# An antibody Fv against the helix and strand face of acylphosphatase

The binder covers a surface of Bacteroidota acylphosphatase where a helix lies beside β-strands, mixing exposed hydrophobic side chains with charged ones. Every structure and binding outcome here is computed, and none is measured.

Target sequence: MTKHYNITVKGIVQGVWYRKNTQDKARELEIKGFVKNLPNGDVYLEAEGNEQQLKLLLDWCAIGPEHARVEHVSFEEADLKSFRHFEIER

Starting Fv: VH: QVQLVESGGGVVRPGRSLRLSCAASGFTLSLYFMNWVRQAPGKGLEWVAYIFLSGILQYYRDSVKGRFTISRDDSKNTLYLQMNSLRTEDTAVYYCARFSTLYVSLGLRPSIDDVWGLGTTVTVSS VL: DIVMTQSPLSLSVTPGEPASISCRSSQSLLSSYGNRLLDWYLQKPGHSPQLLIYLSSKRASGVPDRFSGSGSGTEYTLKISRVEAEDVGVYYCMQPPQPPGTFGQGTKLEIK

Computed backbone of the complex, before any changes:
């Protein structure tokens, strides 16, 4: 069953290749959606996949790429938007 | 009524195994990283293991690595600790815990509360 | 592992007087975002541990304002402005940032 999560990542997460690494991980997991930087310094993503795929993505988000310092990850379930790919957005 | 209840403790000889269970109620276990913490008699608190949401990523203190396995069964809302090759220094009260203040936290609630069980006692003696 | 060292290990306080507990870490607990990743716990006699202070200085839900935390880098302090009988127990500092998490050895607080 496909679910939709809205995910917010706080910390030192911009300027450290977070979005690119999120895209690579999401594509590896066959997750659709997008990731973007927010003006307040957070990274925001929307992700669609089954519950296990989404849990694996959340686990990765909590670790982040080498130079990131992830301090907080939050998520909520929302209605499907039926994304076709996983893209970086502005 | 958020609650964690540990079970499965007991008295065993060195080299034996025990499996601890931790039943969660009042919240959905699958949404949280989970921990085991222990306390030897008259001693302080000691982190033992923790498990991520997927159940695939796990971390252990060095002294239990290779002997203990943390796992979760989200369909039963239950956390486990399989303890093999038990040693006398593993004697302790074992708590399961949901930490609210790890530098990584999950969930949508604005208030952050720790949840600890009451503990289950493991005694390893000859 | 990050070693957490508490001082003193035992403290006897007259009710109404202040108390102070120190915690030193073997590595800085300051995150790259500037957060101070140090928590304080109280374990009352016969009870499970309870969170008192998180991120060095923030009080957990339901914790009286007579409890305060401060510090940075490798040195942190928990203060109780006026000790009450209900404050007896063992106080632990804990660093949560990366596995393995570690606790200090505890400070037992008693009433004179």

Binder residues carry H: for the heavy chain or L: for the light chain, and target residues have no prefix. Numbering is sequential along each chain.

At the start, CDR-H2 sits on the helix around Asp59, and framework H:Asp74 forms a salt bridge with Lys55. CDR-H3 follows the strand from His72 to Phe75, while CDR-L1 reaches Ile12 and Glu71. This Fv is the first working design.

## CDR-H3 and CDR-L1 along the strands

Variant 1 is H:V104I/H:G107H/L:Y33N. H:Val104 rests on Ala62 and Val73, H:Gly107 grazes Val73 through Phe75, and L:Tyr33 covers Gly11, Ile12 and Glu71. The set is a large predicted loss for binding. No reliable complex emerges, so crowding at the strand and lost tyrosine packing are only possible causes.

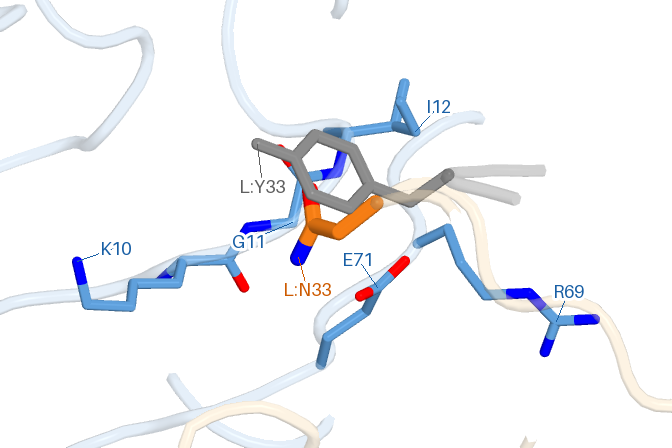
L:Y33N overlaid on the earlier pose near Lys10, Gly11, Ile12, Arg69 and Glu71, with the old side chain gray, the new one orange and target residues blue. Here and below, any dashes link polar atoms that lie close in one sampled model; a bond that most other predictions lack is treated as absent in the text.

Variant 2 evaluates H:L102E/H:L108V/L:S32T. H:Leu102 has no stable contact, H:Leu108 brushes Phe75, and L:Ser32 lies against Arg69. This binder is predicted to bind more strongly and becomes the working design. H:Glu102 and H:Val108 only skim His72 and Ser74, respectively, while L:Thr32 packs against Ile12. Threonine's added methyl plausibly suits that hydrophobic side chain, though its contribution is not isolated.

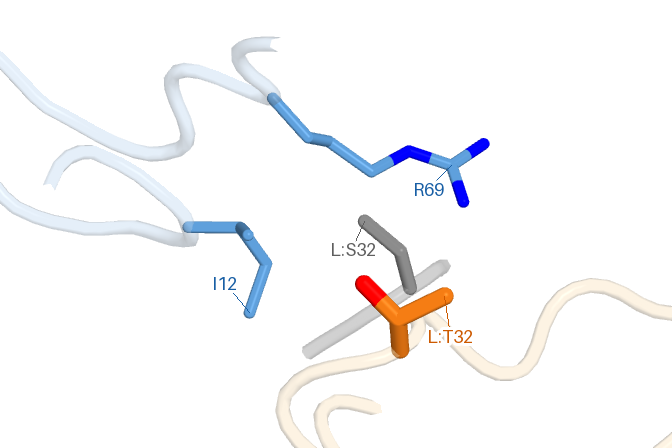
L:S32T beside Ile12 and Arg69.

Variant 3 is H:Y103L/H:L106K/H:P110Y. In the working design, H:Tyr103 pairs its backbone with Val73, H:Leu106 rests on Phe75, and H:Pro110 has no regular partner. In this model, the set appears to leave the binder much worse at binding. None of the new residues holds a contact, suggesting that the loop loses its alignment with the strand.

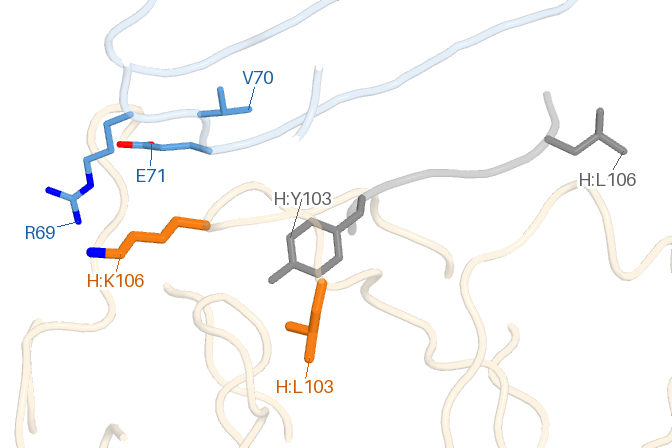
H:Y103L/H:L106K near Arg69, Val70 and Glu71, with the old binder overlaid on the new pose.

Variant 4 is H:Y103D/H:S105R/H:L106D. H:Tyr103 and H:Leu106 meet Val73 and Phe75, while H:Ser105 pairs with both those backbones and hydrogen-bonds to His72. The prediction is that these substitutions probably leave the binder holding far less tightly. Its placement is uncertain. Charged side chains may be costly to strip of water beside this partly hydrophobic strand.

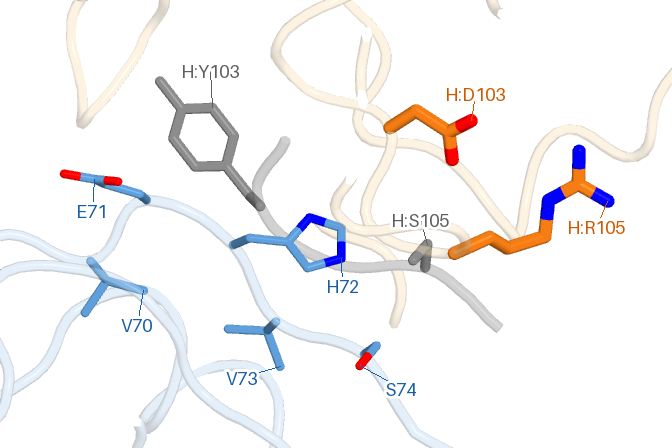
H:S105R/H:Y103D along Val70 through Ser74.

Variant 5 is H:G107T/L:S31E/L:Y33F. H:Gly107 pairs with the Phe75 backbone, L:Ser31 hydrogen-bonds to Glu71, and L:Tyr33 now just grazes Gly11, Asn40, Gly41 and Glu71. Applied to the working design, the set strongly disfavors predicted binding. The binder shifts, and none of the new residues stays in contact. Repulsion between L:Glu31 and Glu71 could contribute, as could the loss of glycine's flexibility.

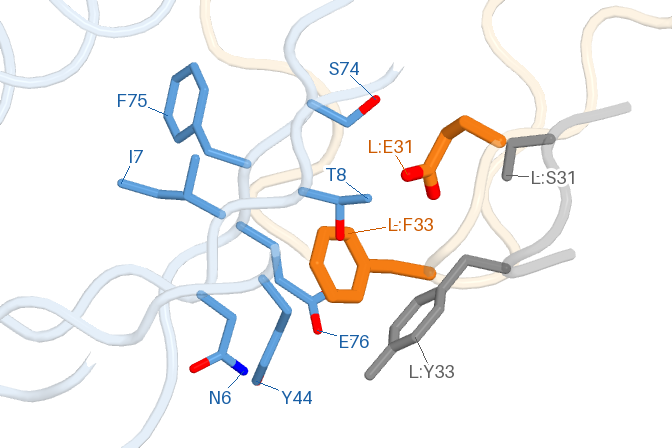
L:Y33F/L:S31E with Asn6 through Thr8, Tyr44 and Ser74 through Glu76, the old binder overlaid on the new pose.

## CDR-H2 on the helix, with its neighboring loops

Variant 6 is H:L53D/H:G107T. H:Leu53 packs against Lys55 and Leu58 while its backbone hydrogen-bonds to Asp59, and H:Gly107 pairs with Phe75. The computed effect on binding is strongly negative. No dependable pose results. Aspartate would remove hydrophobic packing and bring a like charge toward Asp59, but H:G107T, shared with variant 5, may also be responsible.

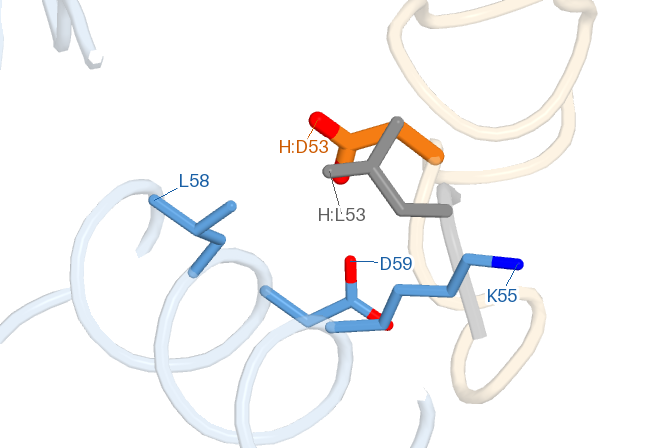
H:L53D overlaid on the earlier pose beside Lys55, Leu58 and Asp59.

Variant 7 is H:F52P/L:T32R. H:Phe52 lies across Asp59 and Ile63, and L:Thr32 sits on Ile12. The pair is a large modelled loss for binding. H:Pro52 keeps only Asp59. L:Arg32 leaves Ile12 to rest on Gly41 and hydrogen-bond to the Gly11 and Gly41 backbones, while L:Leu37 meets Glu71. These additions apparently cannot replace the packing on both isoleucines, and proline may also strain CDR-H2.

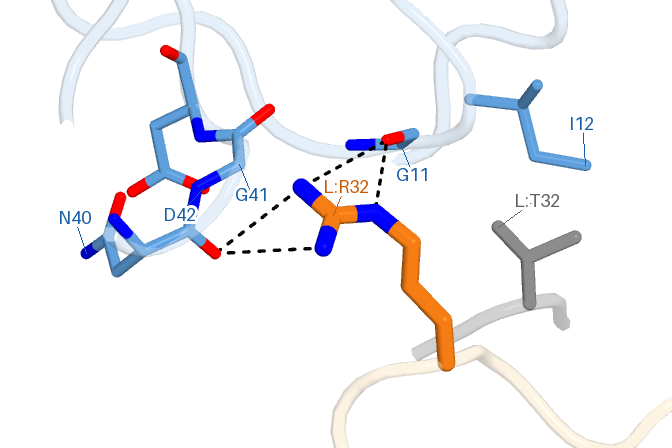
L:T32R near Gly11, Ile12 and Asn40 through Asp42, with the old binder overlaid on the new pose.

Variant 8 evaluates H:L53I/H:I56T/H:E102D. H:Leu53 spans Lys55 and Leu58, H:Ile56 rests on Leu56, and H:Glu102 skims His72. This binder is expected to bind more weakly than the working design. H:Ile53 keeps Lys55 and the backbone bond to Asp59 but loses Leu58. H:Thr56 only brushes Gln52, Leu56 and Asp59, and H:Asp102 still skims His72. Thinner coverage of the helix leucines is the likely cost.

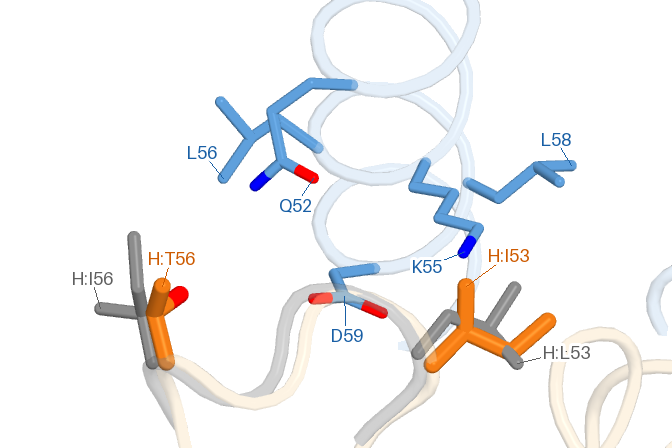
H:L53I/H:I56T against Gln52, Lys55, Leu56, Leu58 and Asp59.

Variant 9 is H:L57Y/H:L106Y/L:Y33L. H:Leu57 scarcely reaches Asp59 and Ile63, H:Leu106 rests on Phe75, and L:Tyr33 sits loosely by Gly11, Asn40, Gly41 and Glu71. In this model, the set appears to leave the binder better at binding, and it is carried forward. H:Tyr57 packs against Asp59 and Ile63. L:Leu33 settles on Lys10, Gly11 and Glu71, its backbone hydrogen-bonding to Glu71. These closer fits seem to outweigh H:Tyr106 having no lasting contact.

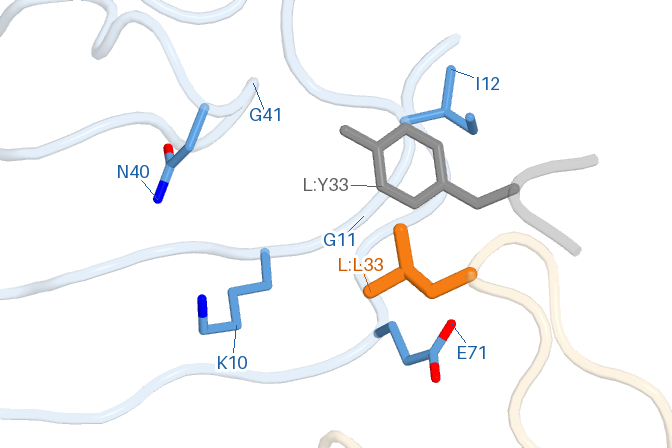
L:Y33L among Lys10, Gly11, Ile12, Asn40, Gly41 and Glu71.

Variant 10 is H:S30Y/H:P110F/L:T32Q. H:Ser30 grazes Glu51 and Lys55, H:Pro110 has no stable partner, and L:Thr32 touches Ile12 and hydrogen-bonds to Glu71. As modelled, the set probably leaves the binder holding much less tightly. H:Tyr30 packs against Lys55, and H:Phe110 stays unengaged. L:Gln32 keeps Ile12 and bonds to Glu71 through its backbone. Losing the threonine hydroxyl may matter, but the contacts do not explain so large a drop.

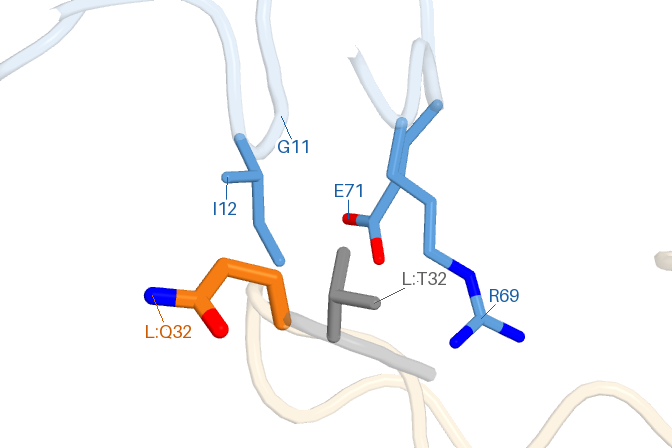
L:T32Q near Gly11, Ile12, Arg69 and Glu71.

Variant 11 is H:L53Y/H:S54Q/H:V104I. H:Leu53 covers Lys55, Leu58 and Asp59. H:Ser54 lies on Lys55 and Leu56, bonding to Asp59 through both backbone and hydroxyl, and H:Val104 brushes Glu71 and His72. The predicted effect on binding is strongly negative. The complex cannot be placed reliably. Larger side chains may overfill the close fit to the helix, and glutamine removes the hydroxyl that Asp59 engages.

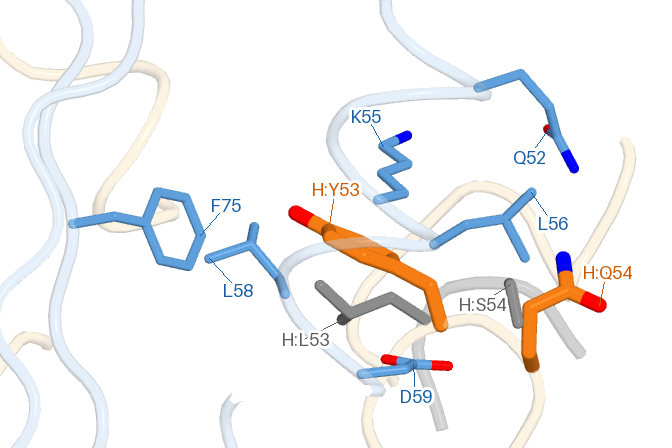
H:L53Y/H:S54Q with Gln52, Lys55, Leu56, Leu58, Asp59 and Phe75.

Variant 12 is H:L53E/H:G107W/H:V108I. H:Leu53 holds the same helix patch, H:Gly107 grazes Val73, and H:Val108 now rests on Phe75. The set is a large computed loss for binding. There is no trustworthy pose to inspect. An acid near Asp59 and a bulky indole in place of glycine are both plausible causes.

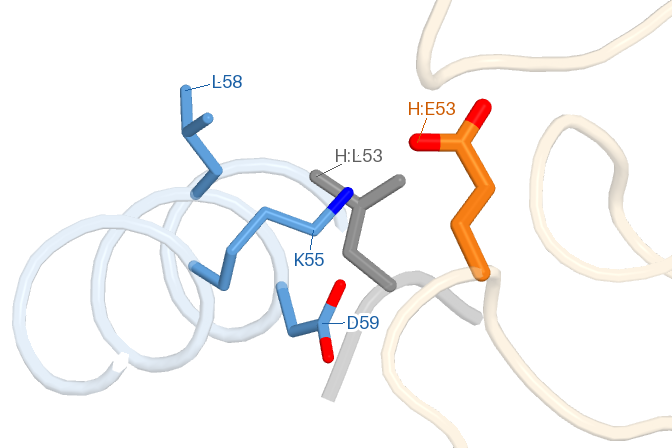
H:L53E beside Lys55, Leu58 and Asp59.

Variant 13 evaluates H:L53F/L:S31A. H:Leu53 sits on Lys55, Leu58 and Asp59, and L:Ser31 hydrogen-bonds to Glu71. This binder is predicted to bind far more weakly than the working design. Its position on the target is unresolved. Phenylalanine is hydrophobic but may have an unsuitable shape, and alanine cannot make serine's side-chain bond. The two effects cannot be separated.

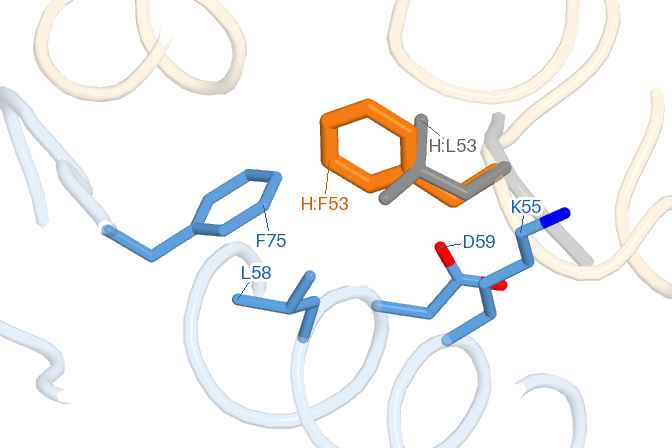
H:L53F with Lys55, Leu58, Asp59 and Phe75.

## Across the helix and the Glu71 strand

Variant 14 is H:F52L/H:R109G. H:Phe52 covers Asp59 and Ile63, while H:Arg109 has no consistent contact. In this model, the pair appears to improve binding, and both substitutions enter the working design. H:Leu52 retains Asp59 and Ile63, whereas proline lost the latter. H:Gly109 pairs its backbone with Val73, and H:Val104 gains packing against Val70. Glycine may let CDR-H3 settle along the strand, although neither substitution is tested alone.

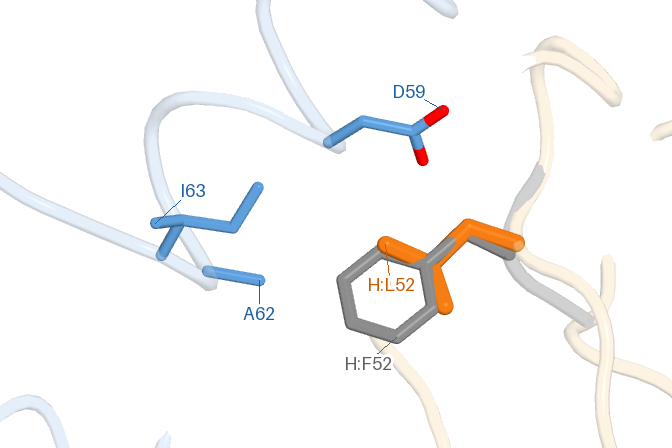
H:F52L against Asp59, Ala62 and Ile63.

Variant 15 is H:S105K/H:G107V/L:S31D. H:Ser105 now lacks a stable partner, H:Gly107 grazes Val73, and L:Ser31 bonds to Glu71. By prediction, the set probably leaves the binder holding far less tightly. H:Lys105 and H:Val107 only skim the strand, and L:Asp31 presses a like charge against Glu71. H:Leu31 gains Phe75, but H:Val104 loses its packing against Val70 and Glu71, and H:Gly109 its bond to Val73. Repulsion and a displaced CDR-H3 may both contribute.

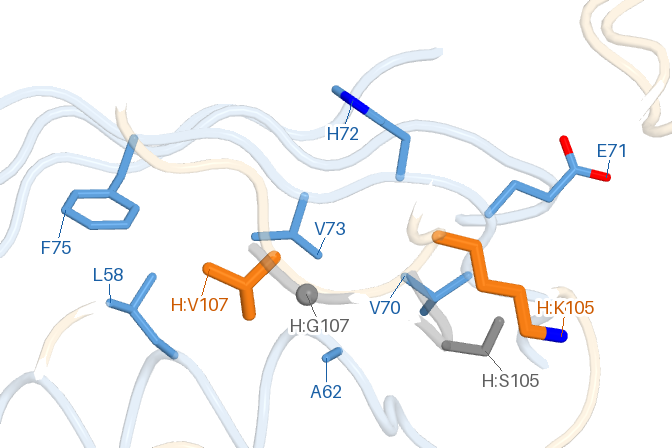
H:G107V/H:S105K near Leu58, Ala62, Val70 through Val73, and Phe75.

Variant 16 is H:D113L/L:S31D. H:Asp113 makes no regular target contact, and L:Ser31 bonds to Glu71. Applied to the working design, the pair strongly disfavors modelled binding. H:Leu113 remains unengaged, and L:Asp31 again abuts Glu71. L:Thr32 gains packing there, but H:Thr101 loses its backbone bond to His72, and H:Val104 leaves Ala62 and Val70. The recurring acid pair points to repulsion, though H:D113L could reshape CDR-H3 indirectly.

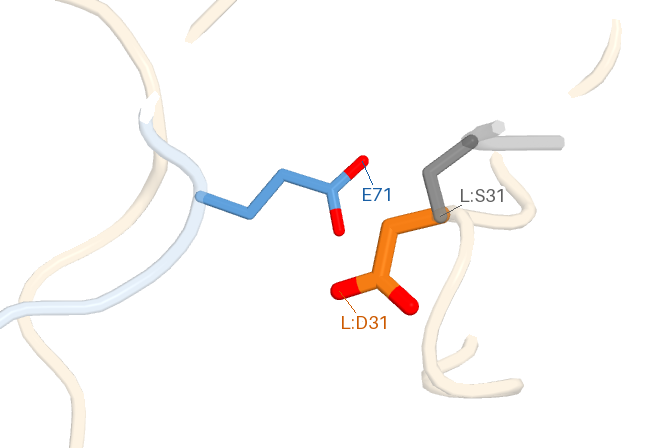
L:S31D beside Glu71.

Variant 17 is H:Y57L/H:P110A. H:Tyr57 covers Asp59 and Ile63, and H:Pro110 now packs against Phe75. The predicted effect on binding is strongly negative. H:Leu57 hardly reaches the helix, and H:Ala110 lets go of Phe75. H:Leu31 and H:Leu53 pick up Phe75, and the H:Ser54 backbone bonds to Gln52, but H:Thr101 loses His72 and H:Val104 loses Ala62 and Val70. The tyrosine and proline rings may each help seat the loops.

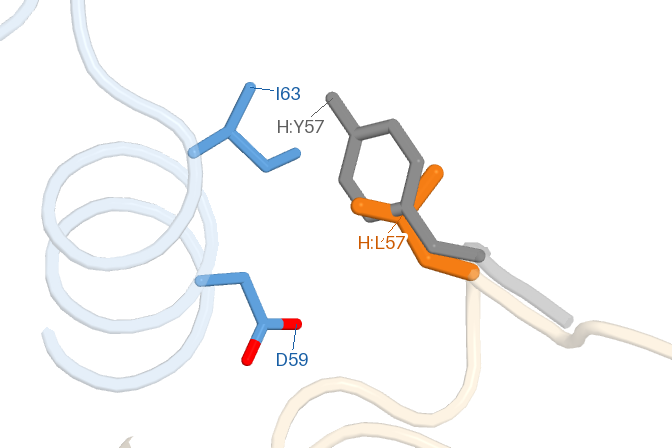
H:Y57L beside Asp59 and Ile63.

## The whole interface

The best design is variant 14, which is predicted to bind far better than the start and has a confidently modelled interface. It carries H:F52L/H:L57Y/H:L102E/H:L106Y/H:L108V/H:R109G/L:S32T/L:Y33L.

Final Fv: VH: QVQLVESGGGVVRPGRSLRLSCAASGFTLSLYFMNWVRQAPGKGLEWVAYILLSGIYQYYRDSVKGRFTISRDDSKNTLYLQMNSLRTEDTAVYYCARFSTEYVSYGVGPSIDDVWGLGTTVTVSS VL: DIVMTQSPLSLSVTPGEPASISCRSSQSLLSTLGNRLLDWYLQKPGHSPQLLIYLSSKRASGVPDRFSGSGSGTEYTLKISRVEAEDVGVYYCMQPPQPPGTFGQGTKLEIK

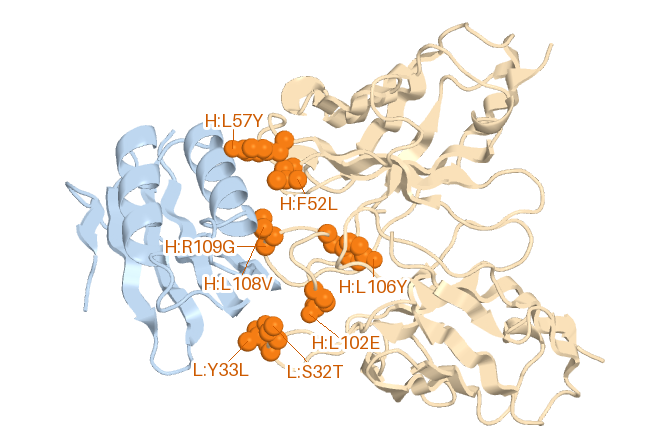
The final complex, with the target pale blue, the binder pale orange and side chains that differ from the start as orange spheres.

On the helix, the predictions favor fitted hydrophobic cover around a hydrogen-bonded Asp59. That means leucine at H:53 for Lys55 and Leu58, a small hydroxyl at H:54 for Asp59, and leucine or phenylalanine at H:52 with tyrosine at H:57 to reach Ile63. H:Asp74 supplies the countercharge to Lys55.

Along the strands, they favor backbone pairing from H:Val104 and H:Gly109, with compact nonpolar side chains at H:104, H:108 and H:110 covering Val70, Val73 and Phe75. Glu71 is best met by neutral hydroxyls at L:31 and L:32, with L:Thr32 also covering Ile12 and L:Leu33 lying on Gly11.

The predictions disfavor acids at L:31 or H:53, other replacements tried for H:Leu53, bulk at H:107, and long polar side chains at L:32 or H:54. Because every variant combines substitutions, each of these preferences remains an inference.